Editing a minibinder against a Spo0A C-terminal domain protein

The starting design was a helical minibinder of 94 residues that laid its second and third helices against a largely helical patch of its target, the sporulation initiation factor Spo0A C-terminal domain-containing protein from Flavonifractor plautii. Nothing here was measured experimentally; all structures and binding effects were computed predictions.

Target sequence: MTNFTLSPTFDAANASQKAELLLRRLGVRRNLVGFDYTVYMSVQVAANPSSLQLITKRLYRETAKQFHTTSIAVERAVRTVIGDCWKLEDHSLLDTLAGRRLTRSPSNSVFIDLVAGYLRYPLS

Starting binder sequence: SEYEEELEEAKEELLERMREAFEERGISEDIQEDIISAVEILADMDDFEMFEEDIEEFRRMLEKQGLGEKLREPLENFRKAWKKMIEERLAEAQ

Predicted complex (target, then binder):
Amino acid sequence: MTNFTLSPTFDAANASQKAELLLRRLGVRRNLVGFDYTVYMSVQVAANPSSLQLITKRLYRETAKQFHTTSIAVERAVRTVIGDCWKLEDHSLLDTLAGRRLTRSPSNSVFIDLVAGYLRYPLS
Amino acid sequence: SEYEEELEEAKEELLERMREAFEERGISEDIQEDIISAVEILADMDDFEMFEEDIEEFRRMLEKQGLGEKLREPLENFRKAWKKMIEERLAEAQ
């Protein structure tokens, strides 16, 4: 059972795997340190959506503690992940997650929210 | 609060001085974004230990661009304003 009641089938371990697979489909290089940060942050937001509202005060800090780094490094590393997604000639998967054609690269908050939204849906 | 307003003023002065420095040195937009984002993160912190770790990383970012000396004074003013705000919050908690 998750920290909130969206679905009785939400599974944090499964959510991490889904986030990893999604990032690879989006074109993100697995060796970026931001890959693991993004997975962690997206799972946290999927489990507790209010944590996104506190991204600078809480979510970056908690991620930095988890991975033994700084909030500045976490924030920059997530932007690098988004850059991998955005520089592909075809970012149609990212547009699909957003539900619209994107005309510019999403912010960290928008991107994490898109990935977290993808994770909240129950297993098919 | 008065201390939160002082912090916002010090932050805006730091950002203004940074923009001037970026133009003088022709700093790339990507690096400008890194540095500006770091200021926003620092300004929103409420933990002394995390702030000290992050501000040292910020100083290293500035030094890499040759901006350490030029921005030393506005950065120190920002740091002082941040510390005053946090110390006031701790005093109010007593």

The target's Ile72 sat at the centre, surrounded by the binder's Ala38, Ile41 and Leu42 from helix 2 and Asp54 and Glu57 from helix 3. On one flank, the binder's Glu33 and Asp34 faced the target's Arg76 and Arg79. On the other, its Asp44, Asp46 and Met50 met the target's Thr56, Lys57 and Arg61. Each step edited the best design so far, called the parent sequence.

The first edit was I41F, at an isoleucine resting against the target's Ser71, Ile72 and Glu75. The mutation was predicted to compromise affinity severely. The phenylalanine kept those neighbours and reached the target's Tyr60, but contacts shifted elsewhere: binder Asp47 gained a salt bridge to target Arg61, Asp44 traded its hydrogen bond from target Thr56 to Lys57, and packing against target Thr70 and Arg79 was lost. The larger ring probably disturbed the seating of the whole binder.

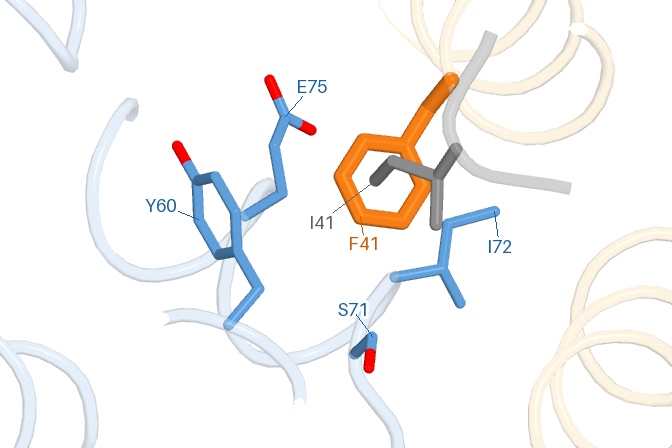
The I41F edit is shown with the old side chain gray, the new one orange, and target Tyr60, Ser71, Ile72 and Glu75 blue. These views use one predicted model apiece and draw its polar contacts as dashes; the discussion ignores those that don't recur across predictions.

The next step combined D34Q, M50N and D54Q. Asp34 had formed salt bridges with target Arg76 and Arg79, Met50 had leaned on target Arg61, and Asp54 had touched target Thr70 while hydrogen bonding to the backbone of Ser71 and Ile72. Carrying these edits, the binder was greatly impaired in predicted binding relative to the parent sequence. It could not be placed reliably on the target. Removing two acids from a basic site may have contributed, though no edit could be singled out.

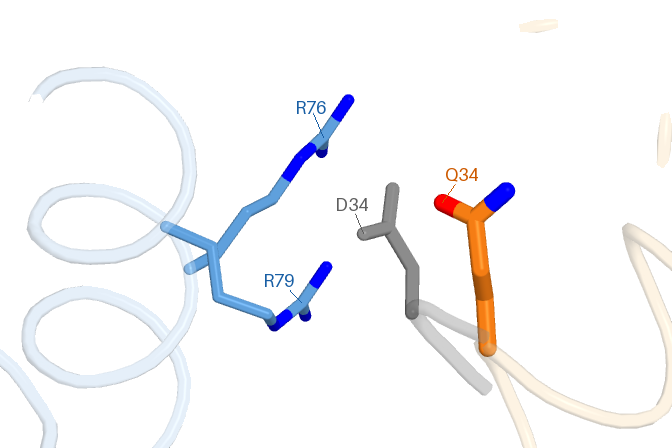
D34Q is overlaid on the parent's pose beside target Arg76 and Arg79.

D34N then changed only the aspartate paired with target Arg76 and Arg79. Modeling suggested that the binder lost much of its affinity. The asparagine hydrogen bonded to Arg79, but the position's salt bridges and contact with Arg76 were gone, and binder Glu33 no longer lay against Arg79. Since asparagine is nearly the same size as aspartate, the missing charge was the likely cause.

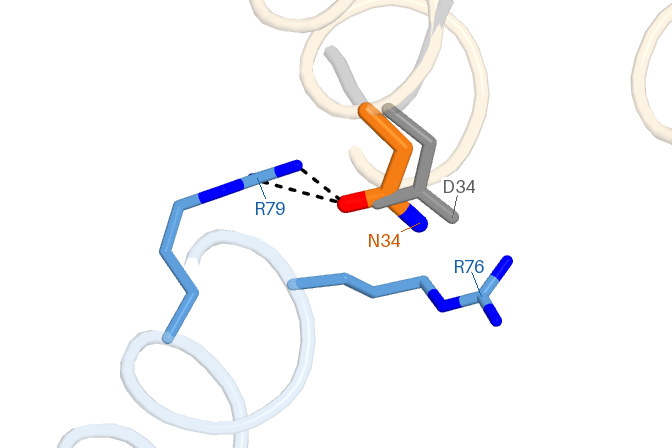
D34N is shown with target Arg76 and Arg79.

D54Y replaced the helix 3 aspartate that bonded to the backbone of target Ser71 and Ile72. Computed binding was far weaker, and no dependable arrangement of the complex emerged. A short polar side chain can tuck in beside exposed backbone amides, whereas tyrosine probably could neither fit that space nor reproduce the bonding geometry.

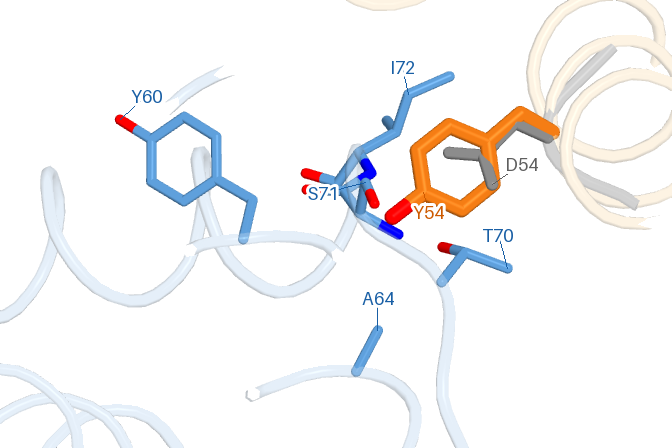
D54Y is laid onto the parent's pose among target Tyr60, Ala64, Thr70, Ser71 and Ile72.

F58V shrank a helix 3 phenylalanine that only grazed target Ile72. This mutation was expected to reduce affinity sharply. Valine still brushed Ile72, but binder Leu42 lost its contact with that residue, and binder Asp54 lost both its hydrogen bond and its packing with target Ser71. The ring may therefore have worked indirectly, bracing the residues that held the target.

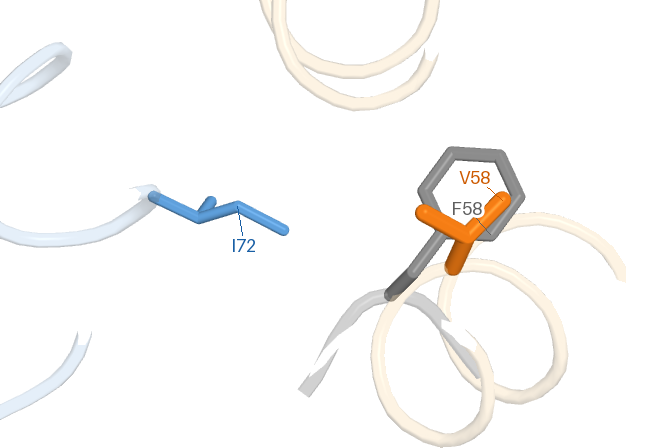
F58V appears beside target Ile72.

E57W put tryptophan in place of the binder glutamate lying against target Ile72. With this edit, the binder was modelled as binding far less well than the parent sequence, and its position on the target was uncertain. Glutamate can offer its methylenes to a hydrophobic neighbour while leaving its charged tip exposed; a rigid indole was perhaps too bulky for that spot.

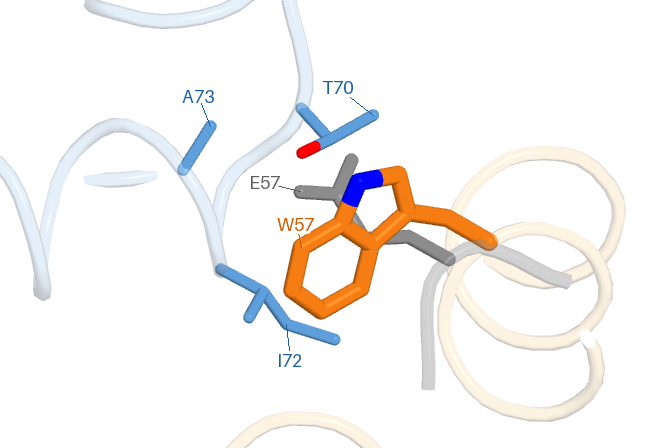
E57W is shown with target Thr70, Ile72 and Ala73.

A turn further along helix 3, M61Y replaced a methionine in glancing contact with target Ile72. Modeling suggested a large loss of affinity. There was no trustworthy complex to inspect, but a flexible methionine may have fitted a space that could not take an aromatic ring.

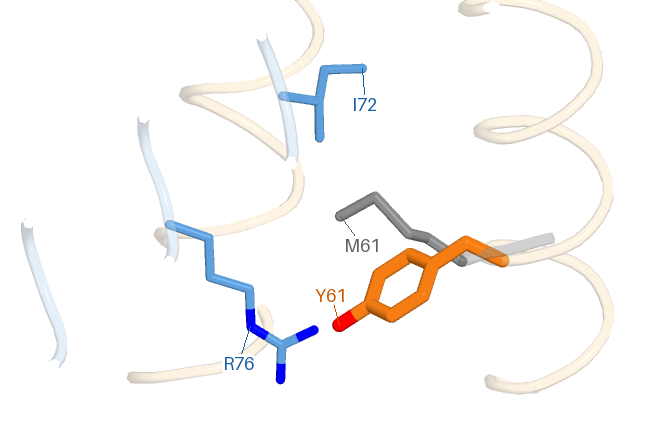
M61Y is superimposed on the parent's pose near target Ile72 and Arg76.

I35F, S37A and D54N came together, still on the starting design. Ile35 had no consistent target contact, Ser37 skimmed target Glu75 and Arg79, and Asp54 held the target backbone at Ser71 and Ile72. The computed result was tighter binding, and this variant became the parent sequence. Phe35 also lacked a consistent contact, Ala37 settled against Glu75, and Asn54 preserved the backbone hydrogen bonds and the packing against Ile72. Alanine favors helices, and asparagine accepts hydrogen bonds at the same reach as aspartate, so both were plausible fits, but the gain could not be assigned to any one of the three edits.

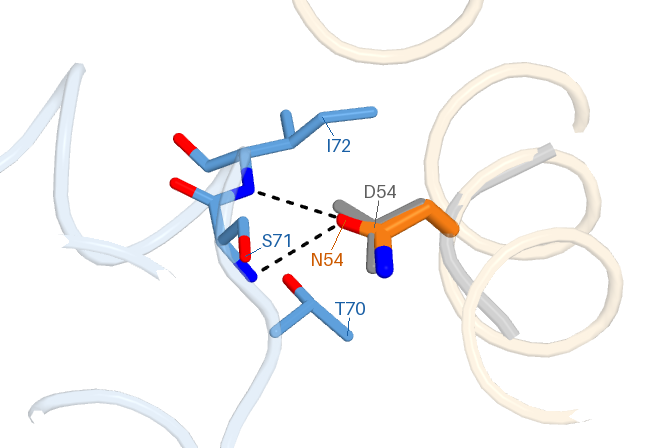
D54N is shown with target Thr70, Ser71 and Ile72.

The following step made E33Q, D34Y and E40K along helix 2. In the new parent sequence, Glu33 rested on target Arg79, Asp34 lay against target Arg76 and paired with Arg79, and Glu40 had no regular partner on the target. The mutations were predicted to compromise affinity heavily, and the binder found no well-defined placement. All three made the helix less negative, which probably suited the arginines poorly, although tyrosine's bulk could also have mattered.

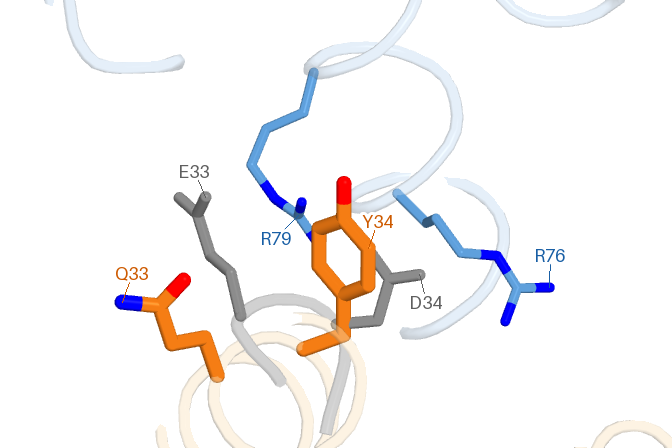
D34Y and E33Q are overlaid on the parent's pose with target Arg76 and Arg79.

A38K exchanged the binder alanine touching target Ile72 for lysine. Carrying it, the binder fell far below the parent sequence in predicted binding. Its contacts could not be established, but a long, positive side chain seemed a poor match for a close hydrophobic contact on an already basic surface.

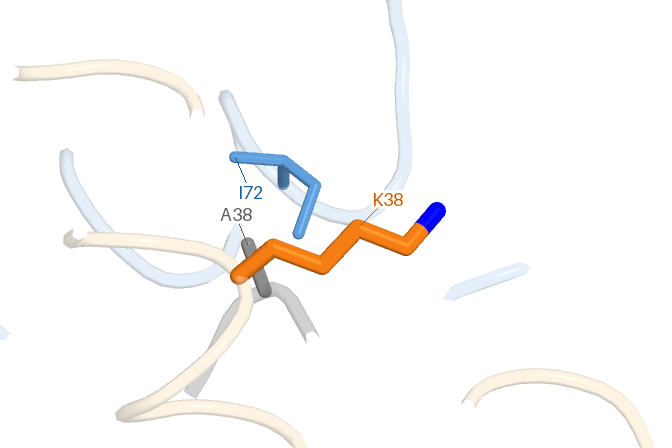
A38K appears next to target Ile72.

M61W returned to the binder's Met61, which by now sat squarely against target Ile72. Modeling indicated that affinity dropped steeply, with no reliable binding geometry. As with tyrosine, a large, rigid ring was probably unable to follow the contour that methionine had fitted.

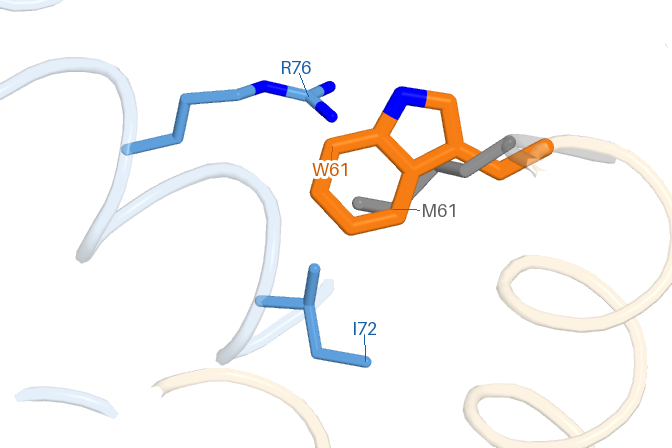
M61W is laid onto the parent's pose beside target Ile72 and Arg76.

E33M, D34N and A38E changed the two acids facing target Arg76 and Arg79 together with the alanine on target Ile72. Much weaker binding was computed, and the binder's orientation was unresolved. D34N alone had been damaging in the starting design and may have sufficed here; crowding a carboxylate against Ile72 could have added to the cost.

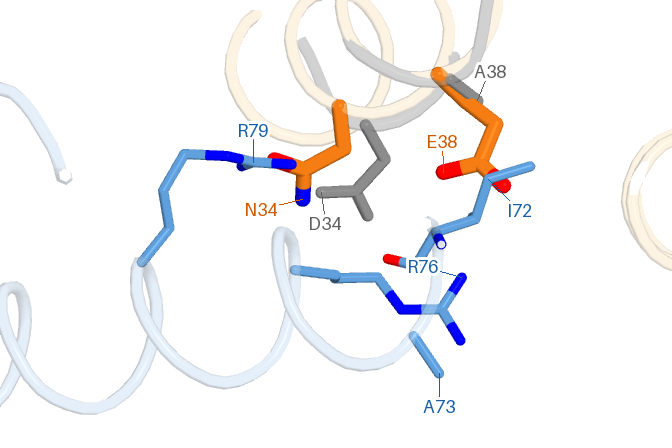
D34N and A38E are superimposed on the parent's pose with target Ile72, Ala73, Arg76 and Arg79.

M50E replaced the helix 3 methionine leaning on target Arg61. The mutation was predicted to boost affinity and was carried into the parent sequence. Glu50 still lay along Arg61, but now also formed a salt bridge with it and a hydrogen bond to target Ser71. Glutamate has roughly methionine's reach, so it likely preserved the packing while supplying a tip better matched to these polar neighbours.

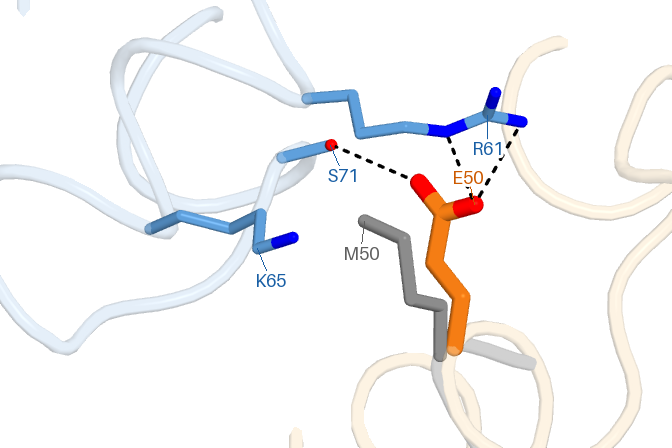
M50E is shown with target Arg61, Lys65 and Ser71.

Next came L42T, M45V and N54L. Leu42 had pressed against target Ile72, the loop residue Met45 had brushed target Ser71, and Asn54 had touched target Thr70 and Ile72 while bonding to the backbone of Ser71 and Ile72. With these edits, predicted binding was severely impaired relative to the parent sequence, and no convincing complex formed in the model. Leucine's side chain cannot hydrogen bond, and threonine offers less hydrophobic surface than the leucine it replaced. Either could have mattered, but the three edits were not separated.

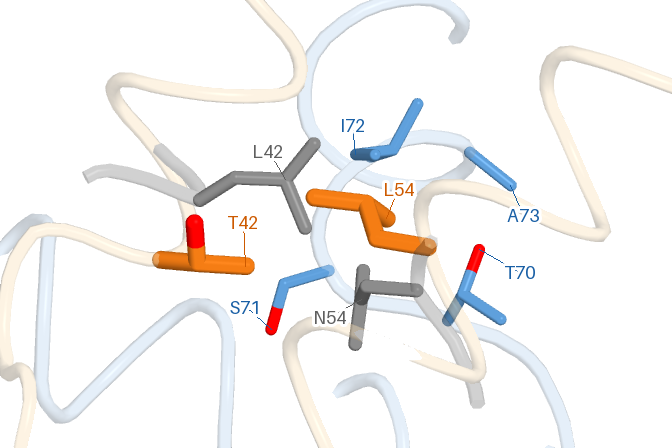
N54L and L42T are overlaid on the parent's pose with target Thr70, Ser71, Ile72 and Ala73.

N54A changed only the asparagine bonded to the backbone of target Ser71 and Ile72. Modeling suggested that the binder lost a great deal of affinity, and its placement became unreliable. Alanine was unlikely to clash and suits a helix well, so the loss pointed to the missing amide and its hydrogen bonds.

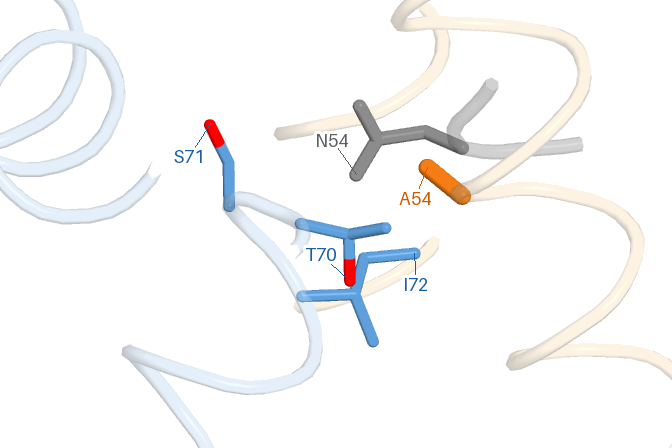
N54A appears with target Thr70, Ser71 and Ile72.

E33D shortened the binder glutamate that lay against target Arg79 and formed a salt bridge with it. Computed binding was essentially unaltered, and the parent sequence kept Glu33. The aspartate made only marginal contact with Arg79, suggesting that this particular salt bridge contributed little, at least while a negative charge stayed nearby.

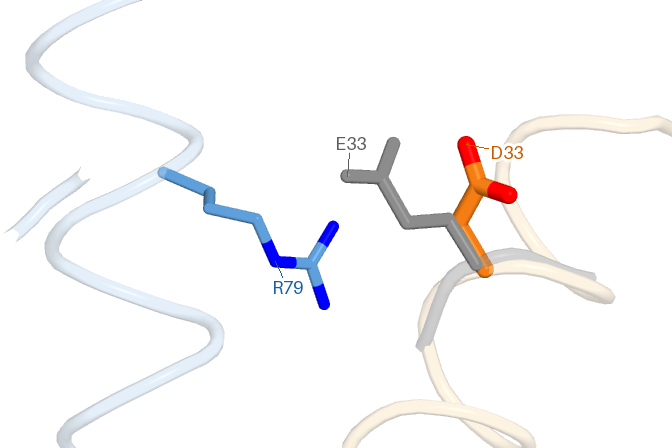
E33D is shown beside target Arg79.

Another step combined Y3P, R25K and D44S. Tyr3 and Arg25, in the binder's first helix, had no persistent target contacts, while Asp44 made a backbone hydrogen bond to target Lys57. The mutations were predicted to compromise affinity, plainly though not drastically, and were not kept. Ser44 retained that bond, and neither Pro3 nor Lys25 engaged the target, so the contacts did not explain the loss. Proline in a helix or the removal of an acid might have contributed.

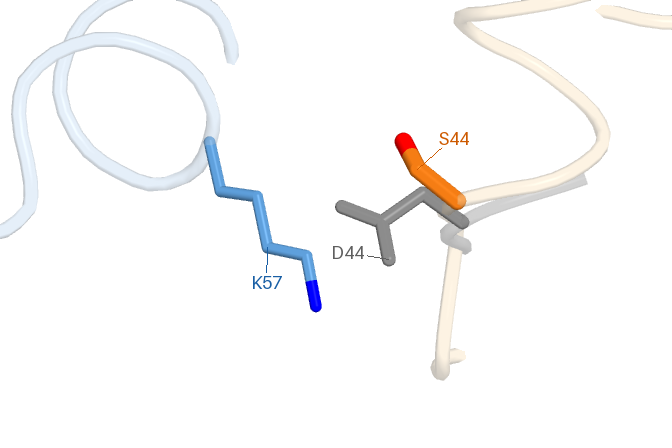
D44S is shown with target Lys57.

The best design overall carried I35F, S37A, M50E and D54N. It was predicted to bind better than the starting design, with a confidently modelled interface.

Final binder sequence: SEYEEELEEAKEELLERMREAFEERGISEDIQEDFIAAVEILADMDDFEEFEENIEEFRRMLEKQGLGEKLREPLENFRKAWKKMIEERLAEAQ

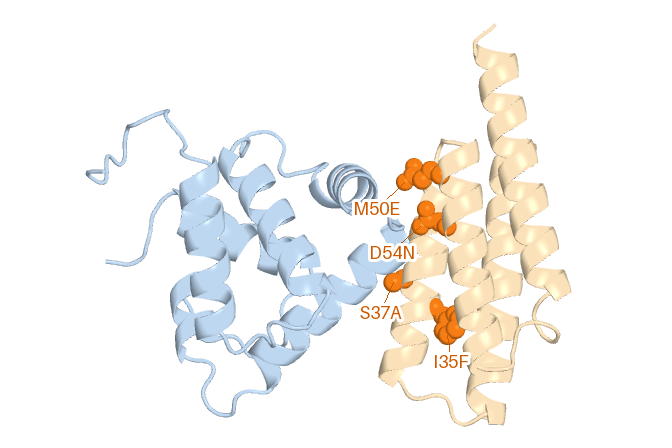
The whole final complex is shown with the target pale blue, the binder pale orange, and the side chains changed by I35F, S37A, M50E and D54N as orange spheres.

Taken together, the predictions favored a close-fitting collar around the target's Ile72: a small Ala38, aliphatic Ile41 and Leu42, and flexible Glu57 and Met61, apparently supported by the binder's Phe58. Binder position 54 needed a short hydrogen-bonding side chain, asparagine or aspartate, to meet the target backbone at Ser71 and Ile72.

Around that centre, they favored acids facing the target's basic residues. In the best design, binder Asp34 paired with target Arg79, Glu50 with target Arg61, Asp46 with target Lys57 and Arg61, and Glu57 with target Arg76. Single edits supported the value of charge most clearly at binder positions 34 and 50, while position 33 accepted either acid. The changes to avoid in the binder were aromatic rings at 41, 54, 57 or 61, long charged side chains at 38, neutralizing Asp34, shrinking Phe58, and removing the hydrogen-bonding group at 54.